Designing a small helical binder for a bacterial diphosphokinase

A tryptophan in a surface loop marked the site, with tyrosines and many charged side chains nearby. It belonged to the target, 2-amino-4-hydroxy-6-hydroxymethyldihydropteridine diphosphokinase, a bacterial enzyme of folate synthesis. All structures and binding effects described here were computed, and none was measured in a laboratory.

Target sequence: MNRVVVGIGSNTADRDKRMAAAVDYFSASFSDVVVSSIYETLEWSGRYAPYLNCVAEGLTYRPIEEITDELKQYEIDNGRTPEMKLTGAVTIDMDIVLWNDEVIRPVDMEREYFRRGYDQLNGSSR

Starting binder, 89 residues: SRAADEAMDLAVELFNFVYDAFDNGGQVDIDTLIDNLEILKGLLEQVDEKFAEQAADTIDFLEEEGSLSEQEGKGLLAFFGDIYAGLSQ

A model of the two together, with the target as the first chain:
Amino acid sequence: MNRVVVGIGSNTADRDKRMAAAVDYFSASFSDVVVSSIYETLEWSGRYAPYLNCVAEGLTYRPIEEITDELKQYEIDNGRTPEMKLTGAVTIDMDIVLWNDEVIRPVDMEREYFRRGYDQLNGSSR
Amino acid sequence: SRAADEAMDLAVELFNFVYDAFDNGGQVDIDTLIDNLEILKGLLEQVDEKFAEQAADTIDFLEEEGSLSEQEGKGLLAFFGDIYAGLSQ
């Protein structure tokens, strides 16, 4: 069993629905799922829309390469387009931050938008 | 103008630099990014004071943080796109 921890984020007008759908998708795709609260963070520059973020953890027998591809495909299927990179709009992101004991995205491990959710999963009885 | 054309070209180069870094696991060479942003800021000071101020603010952010996350990088890609679009009229 592999442990996967993902950061989830959206800053579009429909971000509430996007976050809920992504959490449902994650919960259906992995076992033993735990999800943080959904919270708002400001986009760092102040020029683009604020995010909703959360952190989700689950287990899978599948390898990281398969999970990476499936999460990327989910983003594509749910509105990710190259044109959105020019607007600062993120319909939905699902990024692997930890895999088992390995930190895949070390910068995210240091950011408030990830730490708030991640610390909920580690710092509380669930 | 020449400065505007150079700023547009550099914005495209920086867009691709940041974009490609995300494909390599989301790590950006911060020193290289800051060096090129200083050049871009200098060009923008000749053509668009608002973009120049935003470049300065971006440099300050990167100097304070020392790193750039993928989520933060999406705002930076959009900034380079705004510069290109704003100067291309």
């Amino acid at each position: 069993m592999n442990r996967v921890v993902v950061g989830i984020g959206s800053n579009t007008a429909d971000r509430d629905k996007r976050m809920a759908a992504a959490v449902d998708y994650f919960s259906a795709s992995f076992s033993d799922v735990v999800v943080s609260s959904i919270y708002e963070t400001l986009e760092w520059s102040g020029r683009y829309a604020p995010y909703l973020n959360c952190v989700a953890e689950g287990l899978t027998y599948r390898p990281i390469e398969e999970i990476t591809d499936e999460l990327k495909q989910y983003e594509i299927d749910n509105g990710r387009t190259p044109e959105m990179k020019l607007t600062g709009a993120v319909t939905i992101d699902m990024d692997i931050v930890l895999w088992n004991d390995e930190v895949i995205r070390p910068v995210d491990m240091e950011r408030e938008y990830f730490r708030r959710g991640y610390d909920q999963l580690n710092g509380s009885s669930r | 103008s020449r400065a505007a054309d150079e700023a547009m070209d550099l914005a495209v180069e920086l867009f691709n630099f940041v974009y490609d870094a995300f494909d390599n696991g989301g790590q950006v060479d911060i020193d290289t990014l800051i060096d090129n942003l200083e050049i871009l800021k200098g060009l923008l000071e000749q053509v668009d004071e608002k973009f120049a101020e935003q470049a300065a603010d971006t440099i300050d952010f990167l100097e304070e943080e020392g790193s750039l996350s993928e989520q933060e990088g999406k705002g930076l890609l959009a900034f380079f796109g705004d510069i290109y679009a704003g100067l291309s009229q």

The binder met the site mainly through helices 3 and 4 and the loop between them, with further contacts from helix 1. Each variant was built on and compared with the reference, the best design up to that point. Residues are the binder's unless identified as the target's.

Glu72Gln and Phe79Leu altered helix 4. Glu72 had contacted target Trp44 and formed a salt bridge with target Arg111, while Phe79 lay against target Arg47. Predicted affinity decreased sharply. No reliable bound arrangement emerged, so the cost of losing the charge could not be separated from that of losing the ring.

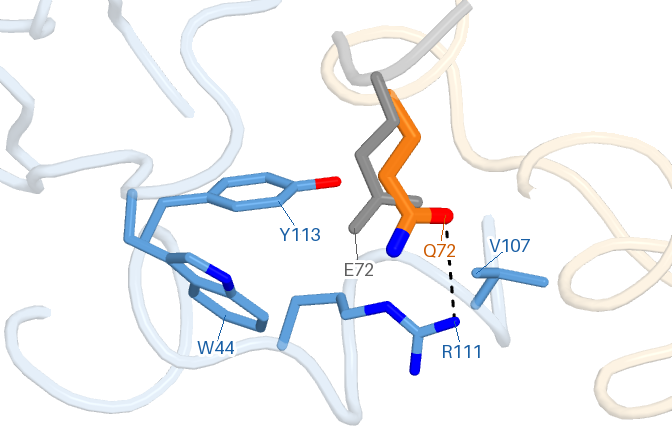
Glu72Gln near target Trp44 and Arg111, with the old side chain gray, the new one orange and target residues blue. Dashes in these pictures mark polar contacts in a single prediction; the text goes by what most predictions agree on, which may be fewer bonds.

Gln71Arg was paired with Ala78Lys. Gln71 had rested on target Tyr51 and Tyr113 and hydrogen-bonded to target Asn53; Ala78 touched target Tyr48 and Thr87. Predicted affinity was essentially unchanged, and the starting design remained the reference. Arg71 reproduced the glutamine's contacts, while Lys78 kept the packing but lost a backbone hydrogen bond to target Lys85.

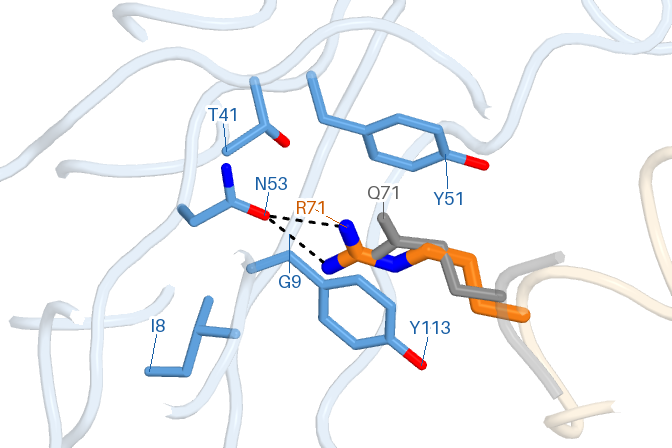
Gln71Arg beside target Tyr51, Asn53 and Tyr113.

Lys74Asp and Ala78Gly reversed a charge and removed a methyl group in helix 4. Lys74 had touched target Val90 and paired with target Asp93, and Ala78 sat by target Tyr48 and Thr87. This variant was expected to be a stronger binder and became the reference. Asp74 paired with target Lys85, despite lying near the like charge of target Asp93. Gly78 made backbone hydrogen bonds to target Tyr48 and Lys85, and Asp23 gained salt bridges with target Lys72 and Arg80. A snugger fit of the helix may have helped, though neither mutation was tested alone.

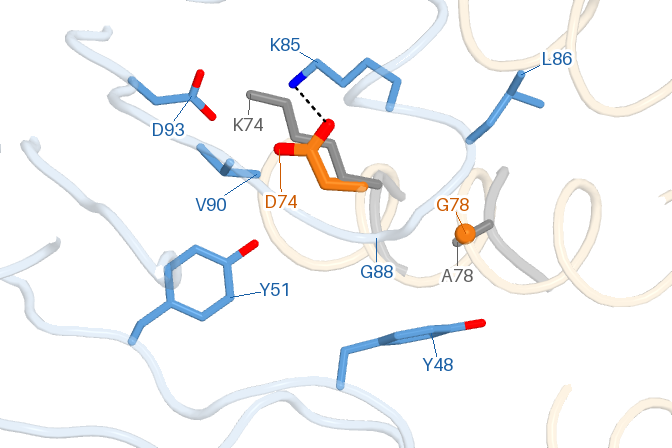
Lys74Asp and Ala78Gly among target Tyr48, Lys85, Val90 and Asp93.

Thr58Asp was combined with Gln71Arg. Thr58, in helix 3, had leaned on target Trp44, and Gln71 reached target Tyr51, Asn53 and Tyr113. Predicted affinity increased, and both mutations were carried into the new reference. Asp58 kept the tryptophan contact and added a salt bridge to target Arg47, Arg71 retained the glutamine's partners, and Leu76 settled against target Trp44. The added charge pair was a plausible cause, but the arginine may have contributed.

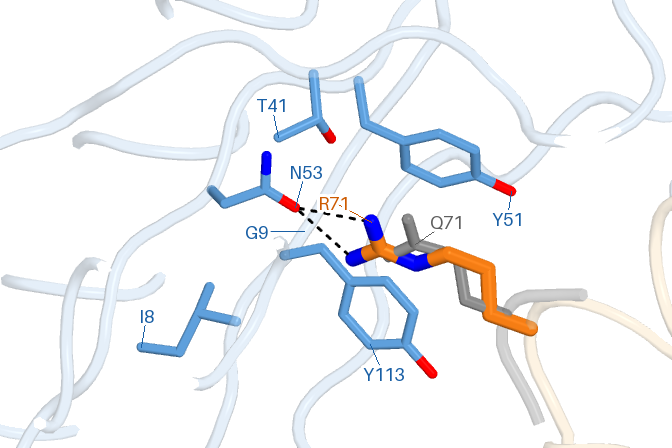
Gln71Arg with target Thr41, Tyr51, Asn53 and Tyr113.

Phe61Leu and Arg71Ile introduced branched aliphatic side chains. Phe61 had packed against target Trp44, and Arg71 against target Tyr51 and Tyr113 while bonding to target Asn53. The pair was predicted to impair binding severely. The complex could not be modelled with confidence, perhaps because leucine lacks a ring and isoleucine lacks a polar tip.

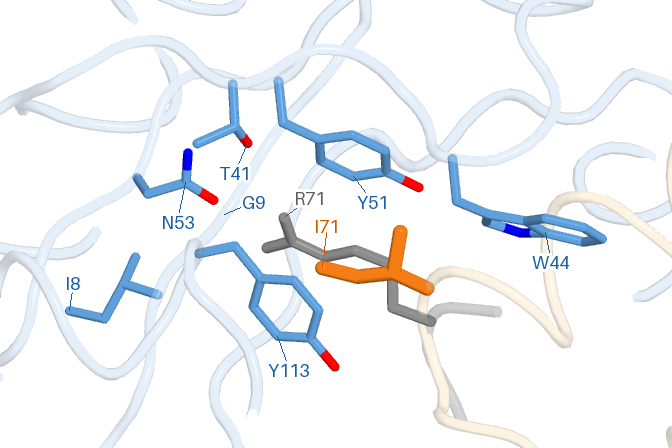
Arg71Ile, laid onto the reference's pose, near target Tyr51, Asn53 and Tyr113.

Glu70Asp shortened an acid that bridged target Arg80 and Arg105, and Leu77Phe enlarged a side chain touching target Lys85. Predicted affinity held about level, so the reference stood. Asp70 reached only Arg105 of the two target arginines, but Asp74 picked up target Arg80, possibly compensating. Phe77 kept the leucine's contact.

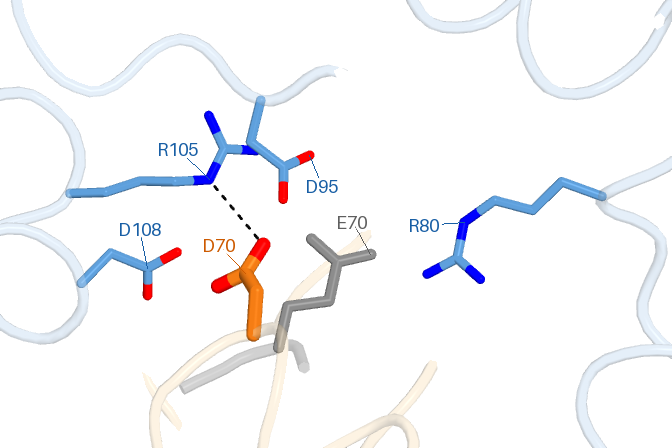
Glu70Asp among target Arg80, Asp95, Arg105 and Asp108.

In the Phe61Ile and Ser67Ala variant, the replaced ring had lain on target Trp44, and the loop serine had touched target Val107 and hydrogen-bonded to target Arg111. A much weaker binder was expected. No dependable pose was found; loss of the ring, the hydroxyl or both could have been responsible.

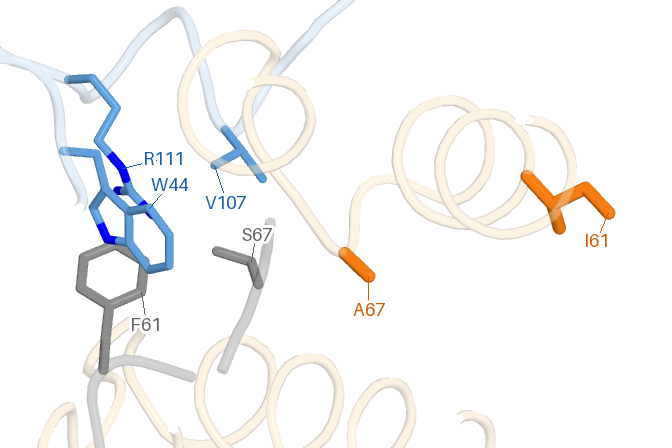
Ser67Ala and Phe61Ile beside target Trp44, Val107 and Arg111.

Glu70Lys and Arg71Gly changed neighbors at the start of helix 4. Glu70 had paired with target Arg80 and Arg105, close to target Asp95, and Arg71 lay against target Tyr51 and Tyr113. Predicted affinity decreased. Lys70 formed a salt bridge with target Asp95, but Gly71 only grazed the tyrosines and had no bond to target Asn53. The new charge pair apparently did not make up for what was removed.

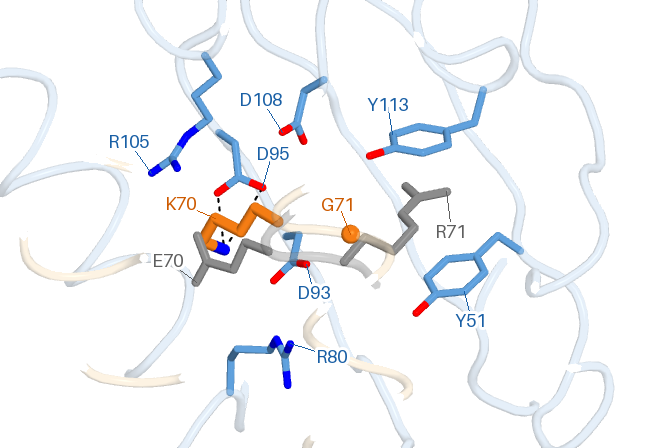
Glu70Lys and Arg71Gly near target Tyr51, Asp95, Arg105 and Tyr113.

Glu70Met and Arg71Met replaced the same acid, partner to target Arg80 and Arg105, and the same arginine, bonded to target Asn53. These mutations were predicted to impair binding greatly. Met70 packed against target Arg105 and Asp108, and Met71 against target Tyr51 and Tyr113, but the salt bridges and the asparagine bond vanished. Nonpolar bulk seemed a poor substitute in this polar patch.

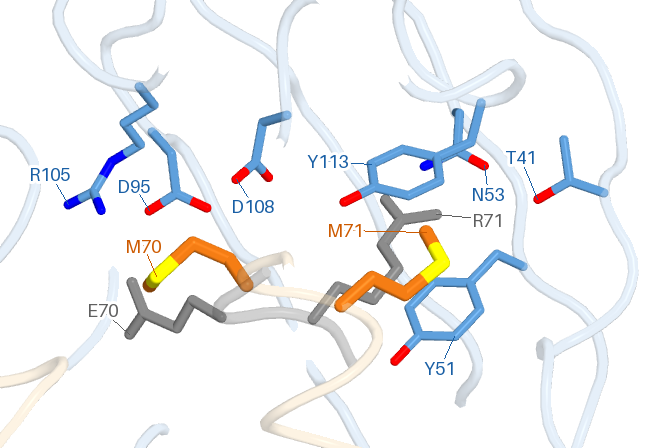
Arg71Met and Glu70Met with target Tyr51, Asn53, Arg105 and Tyr113.

Phe61Trp and Ser67Glu enlarged the ring on target Trp44 and the loop residue by target Val107 and Arg111. The variant was expected to bind about as well as the reference, which was retained. Trp61 still packed on the target tryptophan, and Glu67 bonded to target Arg111 through the backbone. Keeping one position aromatic and the other polar may have been enough.

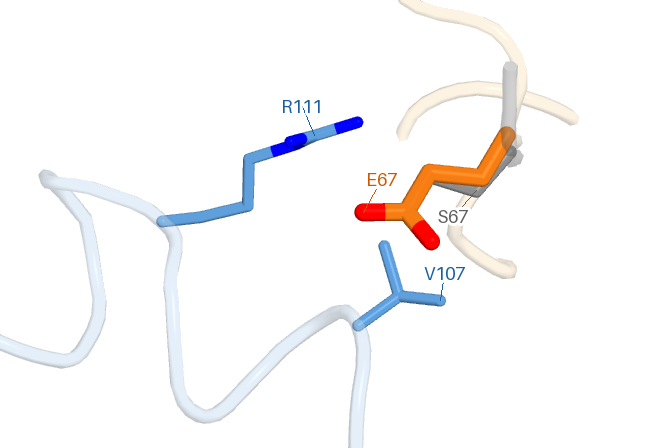
Ser67Glu next to target Val107 and Arg111.

Leu68Lys changed a loop residue that only brushed target Val107 and Arg111, and Asp74Glu lengthened the acid paired with target Lys85. The result was expected to be a weaker binder. Glu74 kept its salt bridge and Lys68 made little contact, but Ser67 lost its bond to target Arg111 and Glu70 its bridge to target Arg80. The cost may therefore have been indirect.

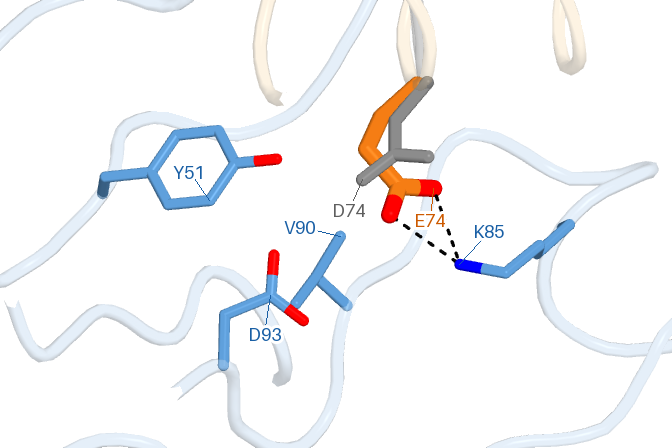
Asp74Glu among target Lys85, Val90 and Asp93.

Phe15Ala and Phe79Asp removed rings, one in helix 1 against target Lys85 and Leu86, the other against target Arg47. Predicted affinity barely moved, and neither mutation was kept. Ala15 scarcely reached target Leu86, whereas Asp79 formed a salt bridge with target Arg47 and a further hydrogen bond to target Tyr48. These polar gains may have offset the lost packing.

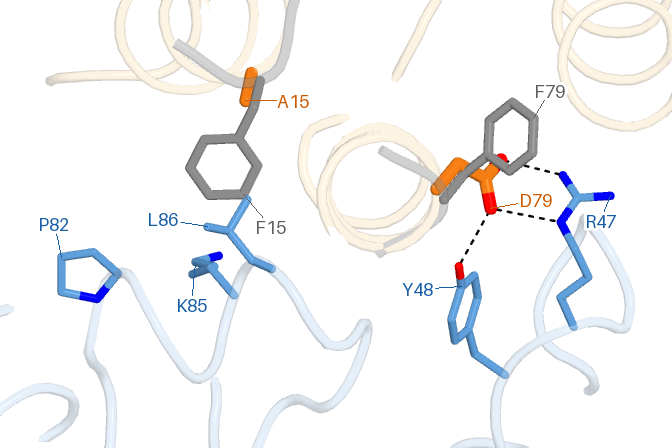
Phe79Asp and Phe15Ala near target Arg47, Tyr48, Lys85 and Leu86.

Ser67Phe and Arg71Val replaced residues that hydrogen-bonded to target Arg111 and Asn53, respectively. A large decrease in affinity was predicted. Phe67 still touched target Val107, and Val71 still touched target Tyr51 and Tyr113, but both bonds were gone, again suggesting that packing alone was insufficient here.

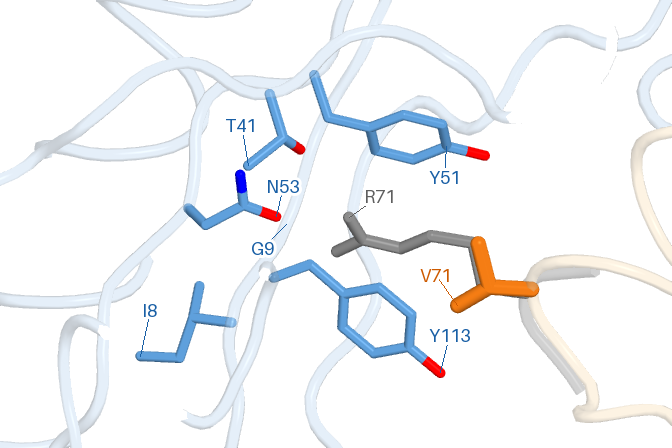
Arg71Val beside target Tyr51, Asn53 and Tyr113.

Phe15Leu was tried with Ser69Glu. Phe15 had covered target Lys85 and Leu86, and Ser69 had touched target Val107 and bonded to target Tyr113. Predicted affinity decreased steeply. Leu15 kept only the leucine contact. Glu69 preserved the serine's contacts but brought negative charge near target Asp108, and Ser67 lost its hold on target Val107 and Arg111. Repulsion may have displaced the loop, although Leu15 could not be cleared.

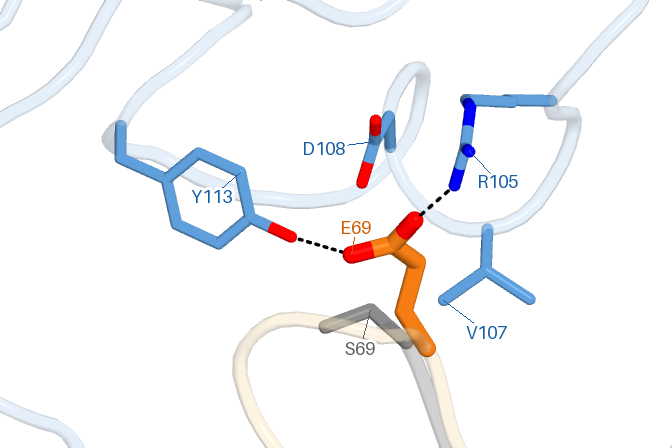
Ser69Glu among target Val107, Asp108 and Tyr113.

Tyr19Lys and Asp23Glu altered helix 1, where Tyr19 lay on target Pro82 and Lys85 and Asp23 paired with target Lys72. No appreciable change in binding was predicted, and the reference stayed. Lys19 had no lasting contact and Glu23 only a faint one, suggesting that these positions contributed little. Asp74 switched from target Lys85 to target Arg80.

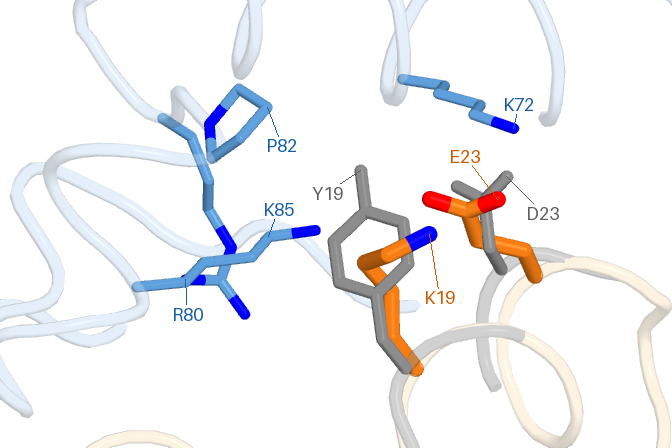
Asp23Glu and Tyr19Lys near target Lys72, Pro82 and Lys85.

Phe15Leu and Leu68Ile changed the ring on target Lys85 and Leu86 and the loop residue skimming target Val107 and Arg111. This variant was expected to be a far weaker binder. It yielded no trustworthy complex. The earlier contacts did not explain so large an effect, especially as alanine had been tolerated at position 15 alongside Asp79.

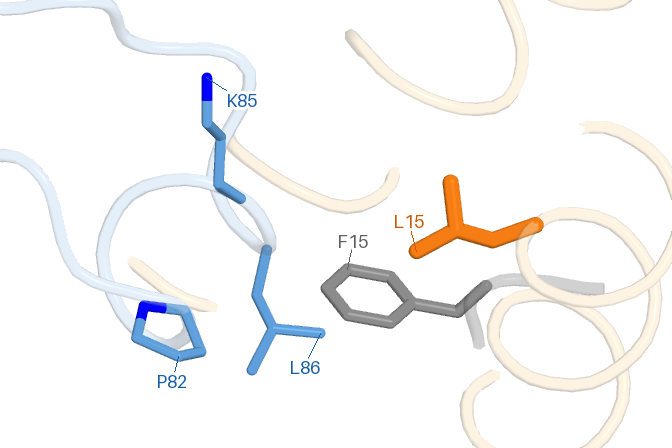
Phe15Leu, laid onto the reference's pose, by target Pro82, Lys85 and Leu86.

Asp58Glu extended the acid contacting target Trp44 and Arg47, and Leu77Tyr put a ring where leucine had touched target Lys85. Together they were predicted to impair binding. Both new residues kept those partners, while Tyr19 left target Pro82 and Asp74 took over target Arg80 from Glu70. Similar shifts had been harmless before, so the contacts offered no clear reason.

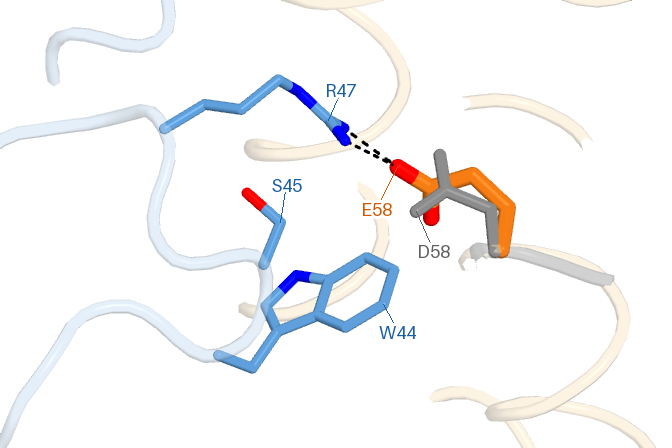
Asp58Glu with target Trp44, Ser45 and Arg47.

Glu70Asp was joined by Glu72Tyr. Glu70 had bridged target Arg80 and Arg105, while Glu72 touched target Trp44 and paired with target Arg111. Predicted affinity fell a long way. Asp70 kept the bridge to target Arg105. Tyr72 added packing on target Tyr113 but made only a hydrogen bond in place of the salt bridge to target Arg111. Since Asp70 had been tolerated in another variant, the lost charge at position 72 was the likelier cause.

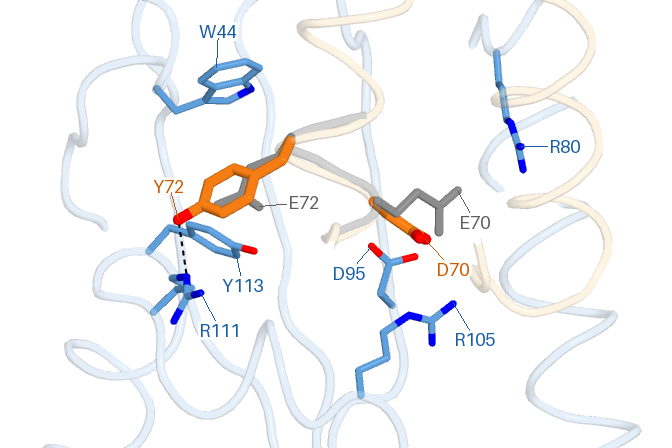
Glu72Tyr and Glu70Asp among target Trp44, Arg105, Arg111 and Tyr113.

Ala3Val, in helix 1, and Gly25Asp, in the following loop, changed residues with no persistent target contact. Predicted affinity stayed about the same, and neither was adopted. Val3 remained clear of the target, and Asp25 took over the salt bridge to target Lys72 from Asp23, apparently an even exchange.

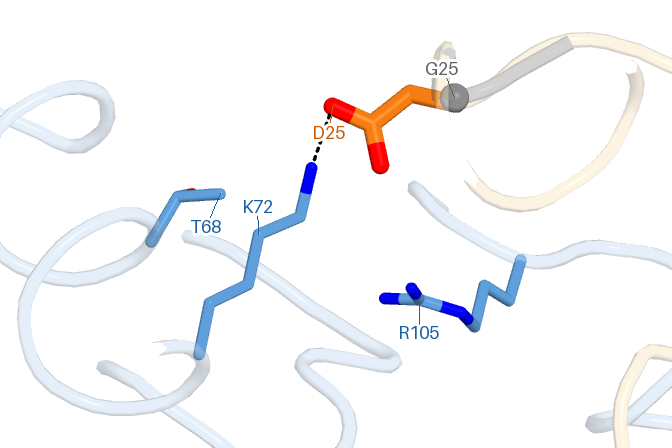
Gly25Asp near target Thr68, Lys72 and Arg105.

The best design overall carried Thr58Asp, Gln71Arg, Lys74Asp and Ala78Gly. It was expected to be a much stronger binder than the starting design, and its interface was modelled with confidence.

Final binder: SRAADEAMDLAVELFNFVYDAFDNGGQVDIDTLIDNLEILKGLLEQVDEKFAEQAADDIDFLEEEGSLSEREGDGLLGFFGDIYAGLSQ

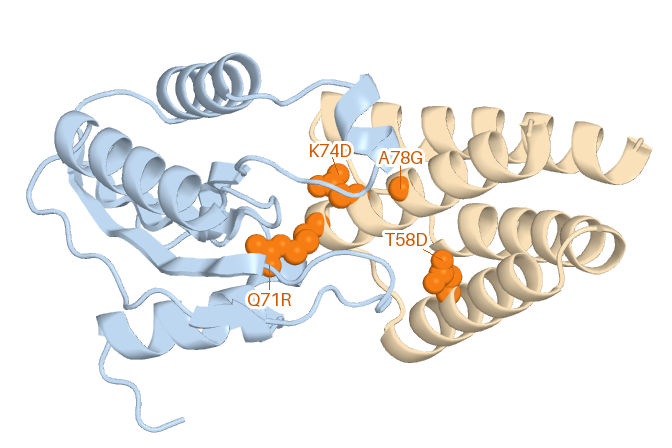
The final complex, with the target pale blue, the binder pale orange and side chains that differ from the start as orange spheres.

The predictions favored an interface carried by helix 4, the preceding loop and helix 3, although paired mutations left each position's role an inference. Around target Trp44, they favored an aromatic ring at 61, aspartate at 58 to reach target Arg47, and glutamate at 72 to pair with target Arg111. Position 71 suited arginine or glutamine, long enough to lie on target Tyr51 and Tyr113 and polar enough to bond to target Asn53. Also favored were an acid at 70 facing target Arg105, a polar residue at 67, serine at 69, and aspartate at 74 together with glycine at 78 near target Lys85.

Positions 19 and 23 appeared more forgiving, and 79 accepted phenylalanine or aspartate beside target Arg47. The predictions argued against nonpolar replacements at 67, 70 and 71, uncharged ones at 72, aliphatic ones at 61, leucine at 15, and an acid at 69 close to target Asp108.